# A nanobody against the flagellar protein FliT

We start with a 125-residue nanobody whose three CDR loops lie against a largely helical face of FliT, a flagellar protein from Microvirga.

Target sequence: MTETTFENAVDEMLGRLDPIMLVIQQGGGEAALYSLQQQLIELMGLIERNPGIEAATGDLYAAAEALVIDRAASLQPMARKLRLLVEAHQRFRNQLSAARPLKPGHKGVWLHGNLRFAA

Starting nanobody: DVQLVESGGGLVQPGGSLRLSCAASGRGFSIRRMGWFRQAPGKEREFVVAIIGGRTFYDAVSLEGRFTISRDNAKNTVYLQINSLRPEDTAVYYCASGRPFPPPGRFGPEDFDYWGQGTLVTVSS

This is the structural model for those sequences.
């Protein structure tokens, strides 16, 4: 994958991810979390292993999950969790800006050793 | 706060097939990492297969395509289909649940939070 093609692929993935983040912020439930999970799985398959991005990915999903679960339980404060989600999203975008494409022939984050990835 | 109950184990002949079931309780089934492990007598618990979202992860060399995981979100149930059973598949099979994003690409026992009681599969010659 060329550097320009990689940058376009990342931009396309962010274009799909950002609306899902808005849905979650605006009251989305488990279906939105499932969509977020899917986009993060696909995105991580395009990039070289990077501990910062991996940590930011985990933090992003945890913040989204916490918001969705607490909202379903009907207990406050939602404002703090909304702020934490927005901050986690920004850190994820910042880490992704330093991402490098997966080199040809390398298996990436999900496919170490004999592990296989199937739909 | 997840509870997992496996079923479907039993005694089978070599070459046979079994489908194991794992009934899950609690919220958020569709968004959890779900997986199967097995532990043969005298051996460490080993990873078999997992599903995260719509994607499955398995050890292609060790399993030779004989093990298939599936998930029915409407029934909160995960399945393990085991085909072409061999005596070396004899083990207690455990269903496990975890967060989808522990360190990516890691499927050790420490990467799962909740475990079932196990179901015994015996393959006799």
């Amino acid at each position: 994958m060329t550097e320009t093609t990689f940058e376009n692929a990342v931009d396309e993935m962010l274009g799909r991810l950002d609306p899902i983040m808005l849905v979650i912020q605006q009251g989305g439930g488990e279906a939105a979390l499932y969509s977020l999970q899917q986009q993060l799985i696909e995105l991580m398959g395009l990039i070289e292993r990077n501990p910062g991005i991996e940590a930011a990915t985990g933090d992003l999903y945890a913040a989204a999950e916490a918001l969705v679960i607490d909202r379903a339980a009907s207990l406050q404060p939602m404002a703090r969790k909304l702020r934490l989600l927005v901050e986690a999203h920004q850190r994820f975008r910042n880490q992704l800006s330093a991402a490098r494409p997966l080199k040809p022939g390398h298996k990436g984050v999900w496919l170490h050793g004999n592990l296989r990835f199937a739909a | 706060d997840v509870q997992l109950v496996e079923s479907g184990g039993g005694l089978v002949q070599p070459g046979g097939s079994l489908r194991l079931s794992c009934a899950a309780s609690g919220r958020g089934f569709s968004i959890r990492r779900m997986g199967w492990f097995r532990q043969a007598p005298g051996k460490e618990r080993e990873f078999v297969v997992a599903i995260i979202g719509g994607r499955t992860f398995y050890d292609a060399v060790s399993l030779e395509g004989r093990f298939t995981i599936s998930r029915d979100n409407a029934k909160n149930t995960v399945y393990l289909q085991i085909n072409s059973l061999r005596p070396e598949d004899t083990a207690v099979y455990y269903c496990a649940s975890g967060r989808p994003f522990p360190p990516p690409g890691r499927f050790g026992p420490e990467d799962f939070d909740y475990w079932g009681q196990g179901t015994l599969v015996t393959v006799s010659s």

Residues are numbered sequentially along each chain, without an antibody numbering scheme. All structures here are computed, and every effect on binding comes from a structure prediction model's assessment of the interface, not from experiment.

In CDR1, Ile31 rests on the target's Leu33 and Tyr34. In CDR2, Ile52 and Arg55 cover the target's Ile41, and Phe57 meets its Trp110. CDR3 sets Phe101 among the target's Gln37, Leu40, Ile41, Thr57, Tyr61 and Trp110, while Arg99 forms a salt bridge with target Glu65. Each step mutates the current lead, initially this design.

## Step 1: G53E

With G53E in CDR2, the nanobody is far less likely to bind, by the model. The backbone of Gly53 hydrogen-bonds to the target's Gln37, so the loop runs close to the helix here. The mutant has no reliable pose to inspect, but a larger, charged side chain plausibly lacks room. We keep glycine.

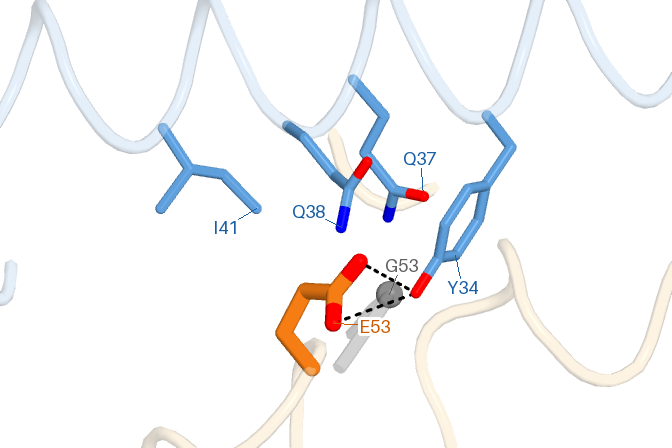
G53E near the target's Tyr34, Gln37, Gln38 and Ile41, with the old side chain in gray, the new in orange and target residues in blue. Only one of the repeated predictions is pictured each time, with dashes for its possible hydrogen bonds; the description keeps to bonds found in a majority of the models.

## Step 2: R55V and D59F

Pairing R55V with D59F in CDR2 lowers predicted affinity. Arg55 lies against the target's Ile41 and Phe117 and forms a salt bridge with Glu42; valine retains only Ile41. Asp59 grazes the target's Asn114 and Leu115, and phenylalanine merely grazes Trp110 instead. Either mutation could be responsible, and neither is kept.

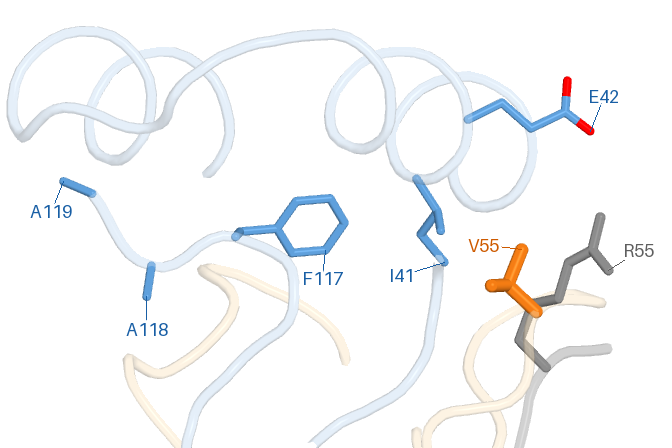
R55V beside the target's Ile41, Glu42 and Phe117.

## Step 3: R55P

R55P is predicted to destabilize the complex severely. The model cannot place this mutant with confidence, so we have no new contacts to compare. Proline cannot replace arginine's salt bridge, and it also restricts the backbone, which may distort the CDR2 turn. Arginine stays.

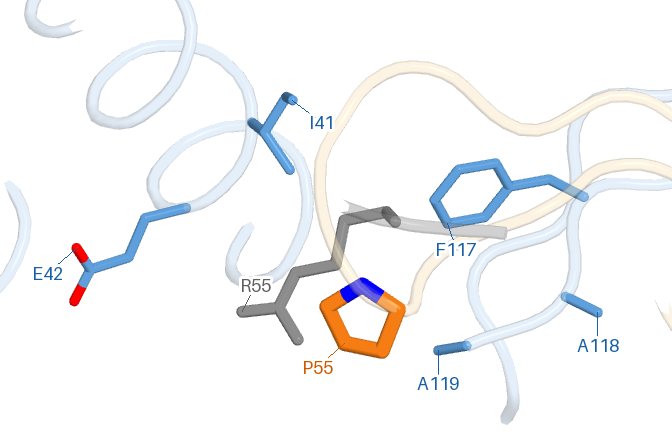
R55P with the target's Ile41, Glu42 and Phe117.

## Step 4: S30Y and F57N

Next come S30Y in CDR1 and F57N in CDR2, and the design is expected to be a much weaker binder. Ser30 sits at the edge of the target's Glu30 and Tyr34, while Phe57 leans on Trp110. Tyrosine might crowd the first site, and asparagine removes a hydrophobic ring from the second, but without a dependable pose we cannot tell which matters. Both are dropped.

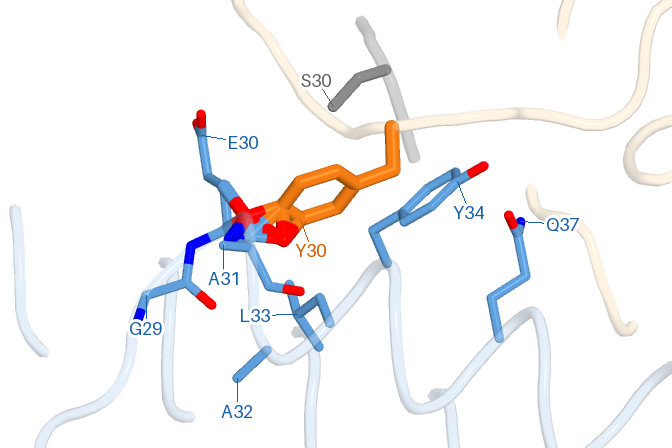
S30Y beside the target's Glu30, Leu33, Tyr34 and Gln37.

## Step 5: R27E

R27E reverses a charge in CDR1 and leaves predicted affinity about the same. Arg27 only brushes the target's Glu30 and Ala72. Glutamate makes no lasting contact, and the neighboring Gly28 loses its backbone hydrogen bond to target Glu30. This edge seems to contribute little, and the current lead stands.

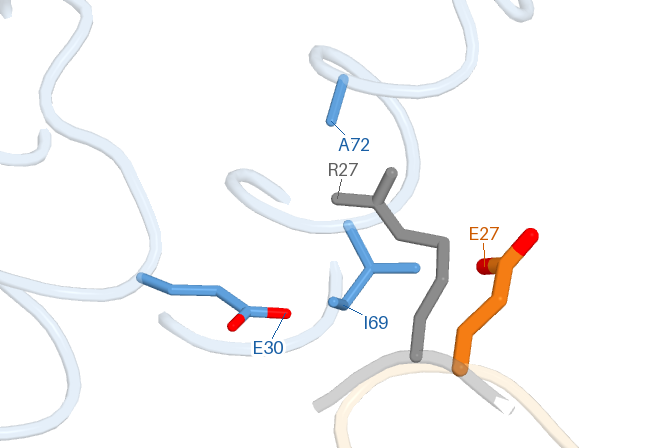
R27E near the target's Glu30, Ile69 and Ala72.

## Step 6: Y58E

After Y58E in CDR2, the design is predicted to bind about as well as before. Tyr58 lies along the target's Arg116. Glutamate keeps that contact, reaches Ala118, and adds both a salt bridge and a backbone hydrogen bond with Arg116. The contacts do not explain the flat result, though the cost of stripping water from charges may offset the gain. Tyrosine remains.

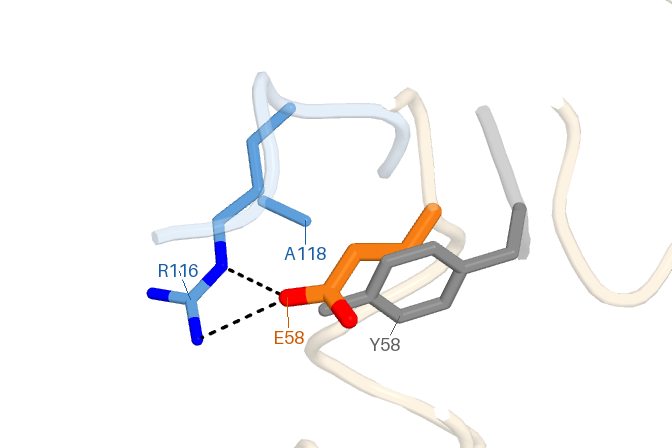
Y58E against the target's Arg116 and Ala118.

## Step 7: G28W and R55V

G28W in CDR1 together with R55V is predicted to stabilize the complex. Gly28 offers only a backbone hydrogen bond to the target's Glu30, whereas tryptophan spreads across Glu30, Val68, Ile69 and Ala72. The binder's Ser30 now hydrogen-bonds to that glutamate. Val55 keeps the target's Ile41 and Phe117 but gives up the Glu42 salt bridge, and the binder's Arg99 loses its bridge to Glu65.

Covering a hydrophobic patch with a broad ring is an attractive explanation, although tryptophan is not tested alone. Both mutations enter the current lead.

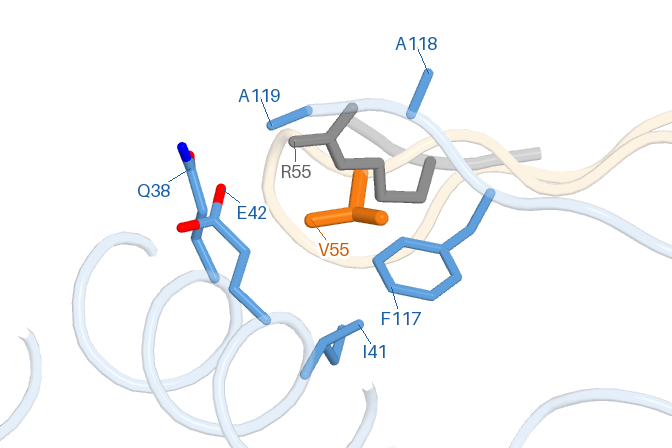
R55V among the target's Gln38, Ile41, Glu42 and Phe117.

## Step 8: F57L and F101Y

Predicted affinity falls when F57L is combined with F101Y in CDR3. Leu57 leaves the target's Trp110 and only skims Arg116 and Phe117. Tyr101 touches the target's Gly58 and Tyr61 but abandons the rest of phenylalanine's pocket, perhaps because a hydroxyl fits poorly there. The binder's Tyr58 also lets go of Arg116, while Arg99 regains its salt bridge. Both phenylalanines stay.

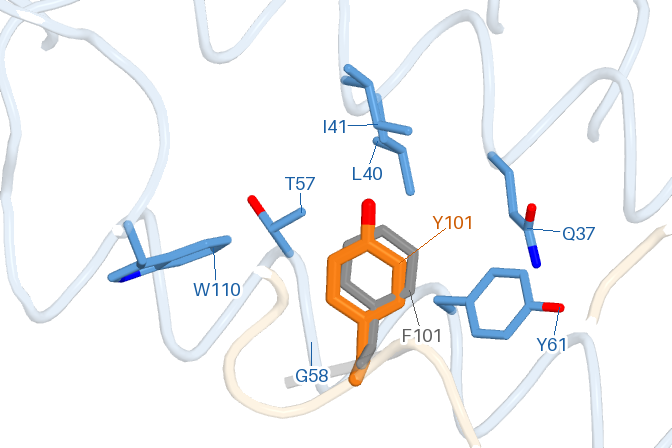
F101Y with the target's Gln37, Leu40, Ile41, Thr57, Gly58, Tyr61 and Trp110.

## Step 9: R106F

By the model, R106F in CDR3 makes binding neither more nor less likely. Arg106 has no persistent partner, and phenylalanine settles against the target's His112. A ring touching this loop apparently adds little, so we do not adopt it.

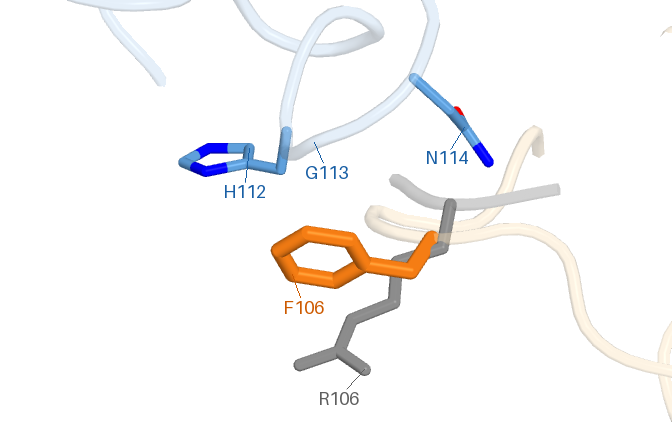
R106F near the target's His112, Gly113 and Asn114.

## Step 10: V55R and F57V

V55R with F57V is expected to give a binder of similar strength. The restored arginine finds no stable contact where valine touched the target's Ile41 and Phe117. Val57 loses Trp110 and just reaches Leu115. The binder's Arg99 recovers its salt bridge to Glu65, which may compensate. The current lead is unchanged.

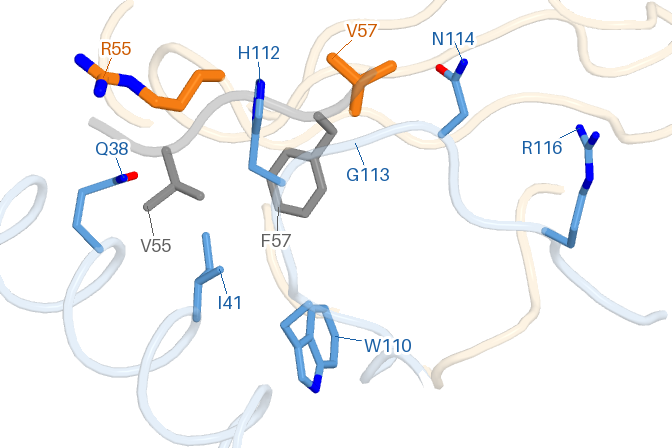
V55R and F57V with the target's Gln38, Ile41, Trp110 and Arg116.

## Step 11: G53L and Y58H

With G53L and Y58H, the nanobody is predicted to bind worse. Gly53 lightly touches the target's Tyr34 and Gln37; leucine presses against both, plus Gln38 and Ile41. The binder's Ser30 gains Tyr34, but Val55 loses Ile41, and His58 trades Arg116 for a faint contact with Asn114.

Leucine may be displacing its neighbors, consistent with the crowding suspected in step 1, though histidine could also be responsible. Neither goes forward.

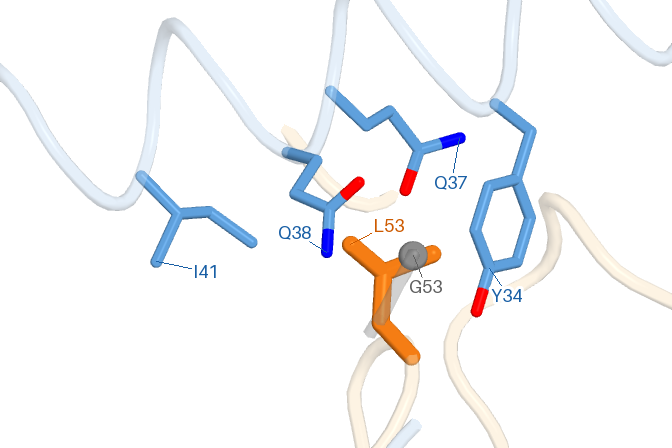
G53L against the target's Tyr34, Gln37, Gln38 and Ile41.

## Step 12: G105L

G105L in CDR3 raises predicted affinity. Gly105 hovers near the target loop from Val109 to His112, making little contact, while leucine lies firmly against Trp110. This mutation comes alone, so it earns the credit, probably by burying hydrophobic surface that glycine leaves uncovered. It joins the current lead.

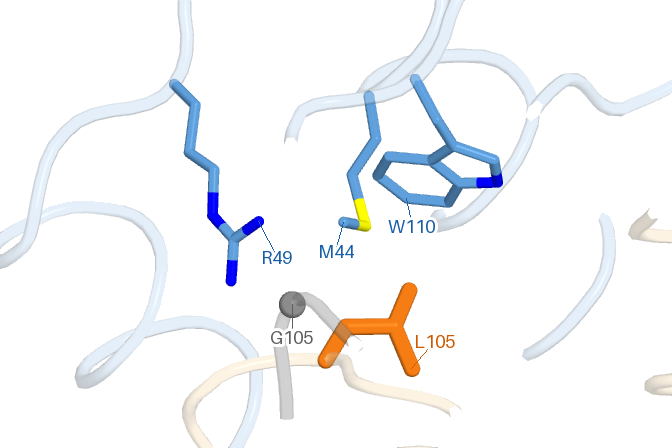
G105L near the target's Met44, Arg49 and Trp110, with the old binder laid onto the new pose.

## Step 13: I52W and L105H

Introducing I52W and L105H makes the design less likely to bind, by the model. Trp52 keeps isoleucine's contact with the target's Ile41 and adds Trp110, while His105 leaves Trp110 for Arg49. Meanwhile the binder's Phe57 and Phe101 both lose Ile41, and Phe101 loses Gln37. The large ring may be crowding the core, or the more polar histidine may undo leucine's benefit. We discard the pair.

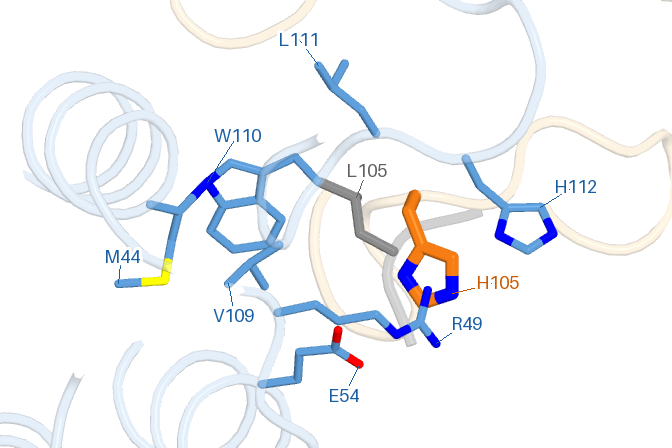
L105H among the target's Met44, Arg49, Glu54 and Trp110.

## Step 14: F57R and Y58E

The combination of F57R and Y58E is expected to be a weaker binder. In the current lead, Phe57 touches the target's Ile41, Trp110 and Phe117, and Tyr58 lies on Arg116 and Phe117, pairing backbones with Arg116. After mutation the pose shifts: Arg57 meets Trp110 and Ala119, and Glu58 has no consistent partner. The binder's Ile52 gains Gln37 and Trp110, and Thr56 pairs backbones with Leu111, evidently without making up the loss.

Y58E alone was neutral earlier, which casts suspicion on arginine in a hydrophobic site, but the background has since changed. Neither is retained.

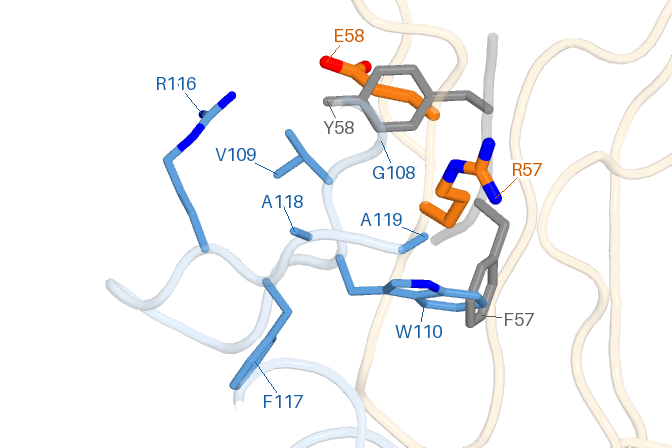
F57R and Y58E with the target's Trp110, Arg116, Phe117 and Ala119.

## Step 15: G54S and V55R

With G54S and V55R in CDR2, the nanobody is predicted to bind better. Ser54 preserves glycine's backbone hydrogen bond to the target's Tyr34 and adds backbone and side-chain bonds to Gln38. Arg55 holds Ile41 but loses Phe117, without recovering the Glu42 salt bridge. Nearby, the binder's Phe57 exchanges Ile41 and Trp110 for Leu111, Tyr58 gains Ala118, and Pro103 gains Glu54.

Serine's small polar side chain looks well matched to Gln38, though its effect is not isolated. Both mutations are kept.

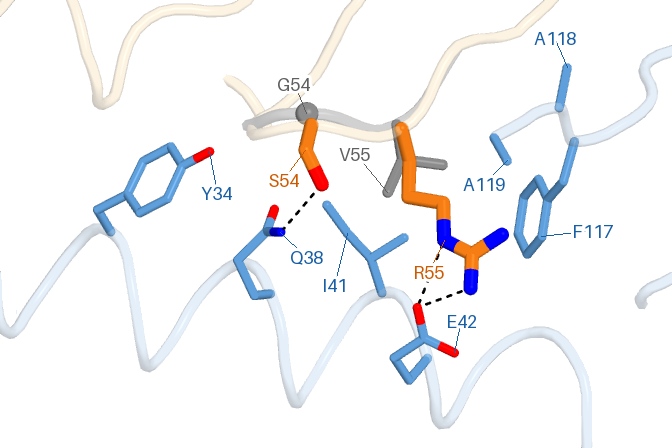
G54S and V55R beside the target's Tyr34, Gln38, Ile41 and Phe117.

## What this target wants from a binder

The best design overall is that of step 15. It differs from the start by G28W, G54S and G105L, and is predicted to bind far better, with a confidently modelled interface.

Final nanobody: DVQLVESGGGLVQPGGSLRLSCAASGRWFSIRRMGWFRQAPGKEREFVVAIIGSRTFYDAVSLEGRFTISRDNAKNTVYLQINSLRPEDTAVYYCASGRPFPPPLRFGPEDFDYWGQGTLVTVSS

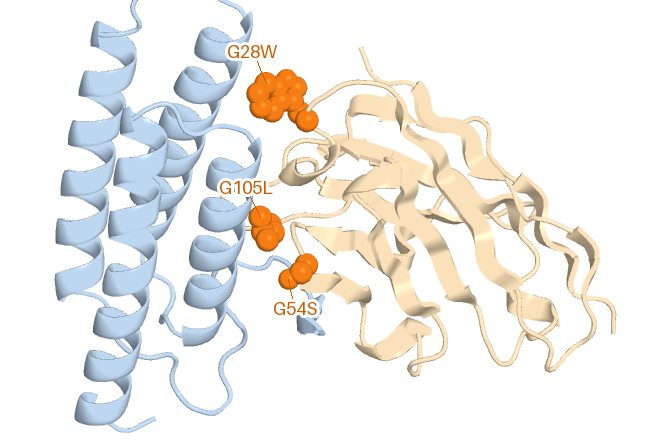
The whole final complex, with the target in pale blue, the binder in pale orange and side chains that differ from the start as orange spheres.

The predictions favor a hydrophobic core, with binder Ile52 and Phe101 around the target's Ile41, and Ile31 and Pro100 alongside on the helices. They also favor covering the hydrophobic patches to either side. A broad aromatic at binder position 28 lies over target Val68, Ile69 and Ala72. Leucine at 105, the only gain traced to a single mutation, ends up against target Met44 and Leu111, with backbone bonds to Trp110 and His112.

Small polar side chains suit binder positions 30 and 54, facing target Glu30 and Gln38. Binder Thr56 and Tyr58 pair backbones with the target's strand at Ala118 and Arg116, and Phe57 between them covers Leu111 and Phe117. Position 55 accepts arginine or valine, and salt bridges come and go without tracking predicted affinity.

The predictions argue against glutamate at binder position 53, where glycine looks safest, and against proline at 55. More tentatively, because these mutations came in pairs, they discourage added bulk at 30, 52 and 53, and greater polarity at 57, 101 and 105.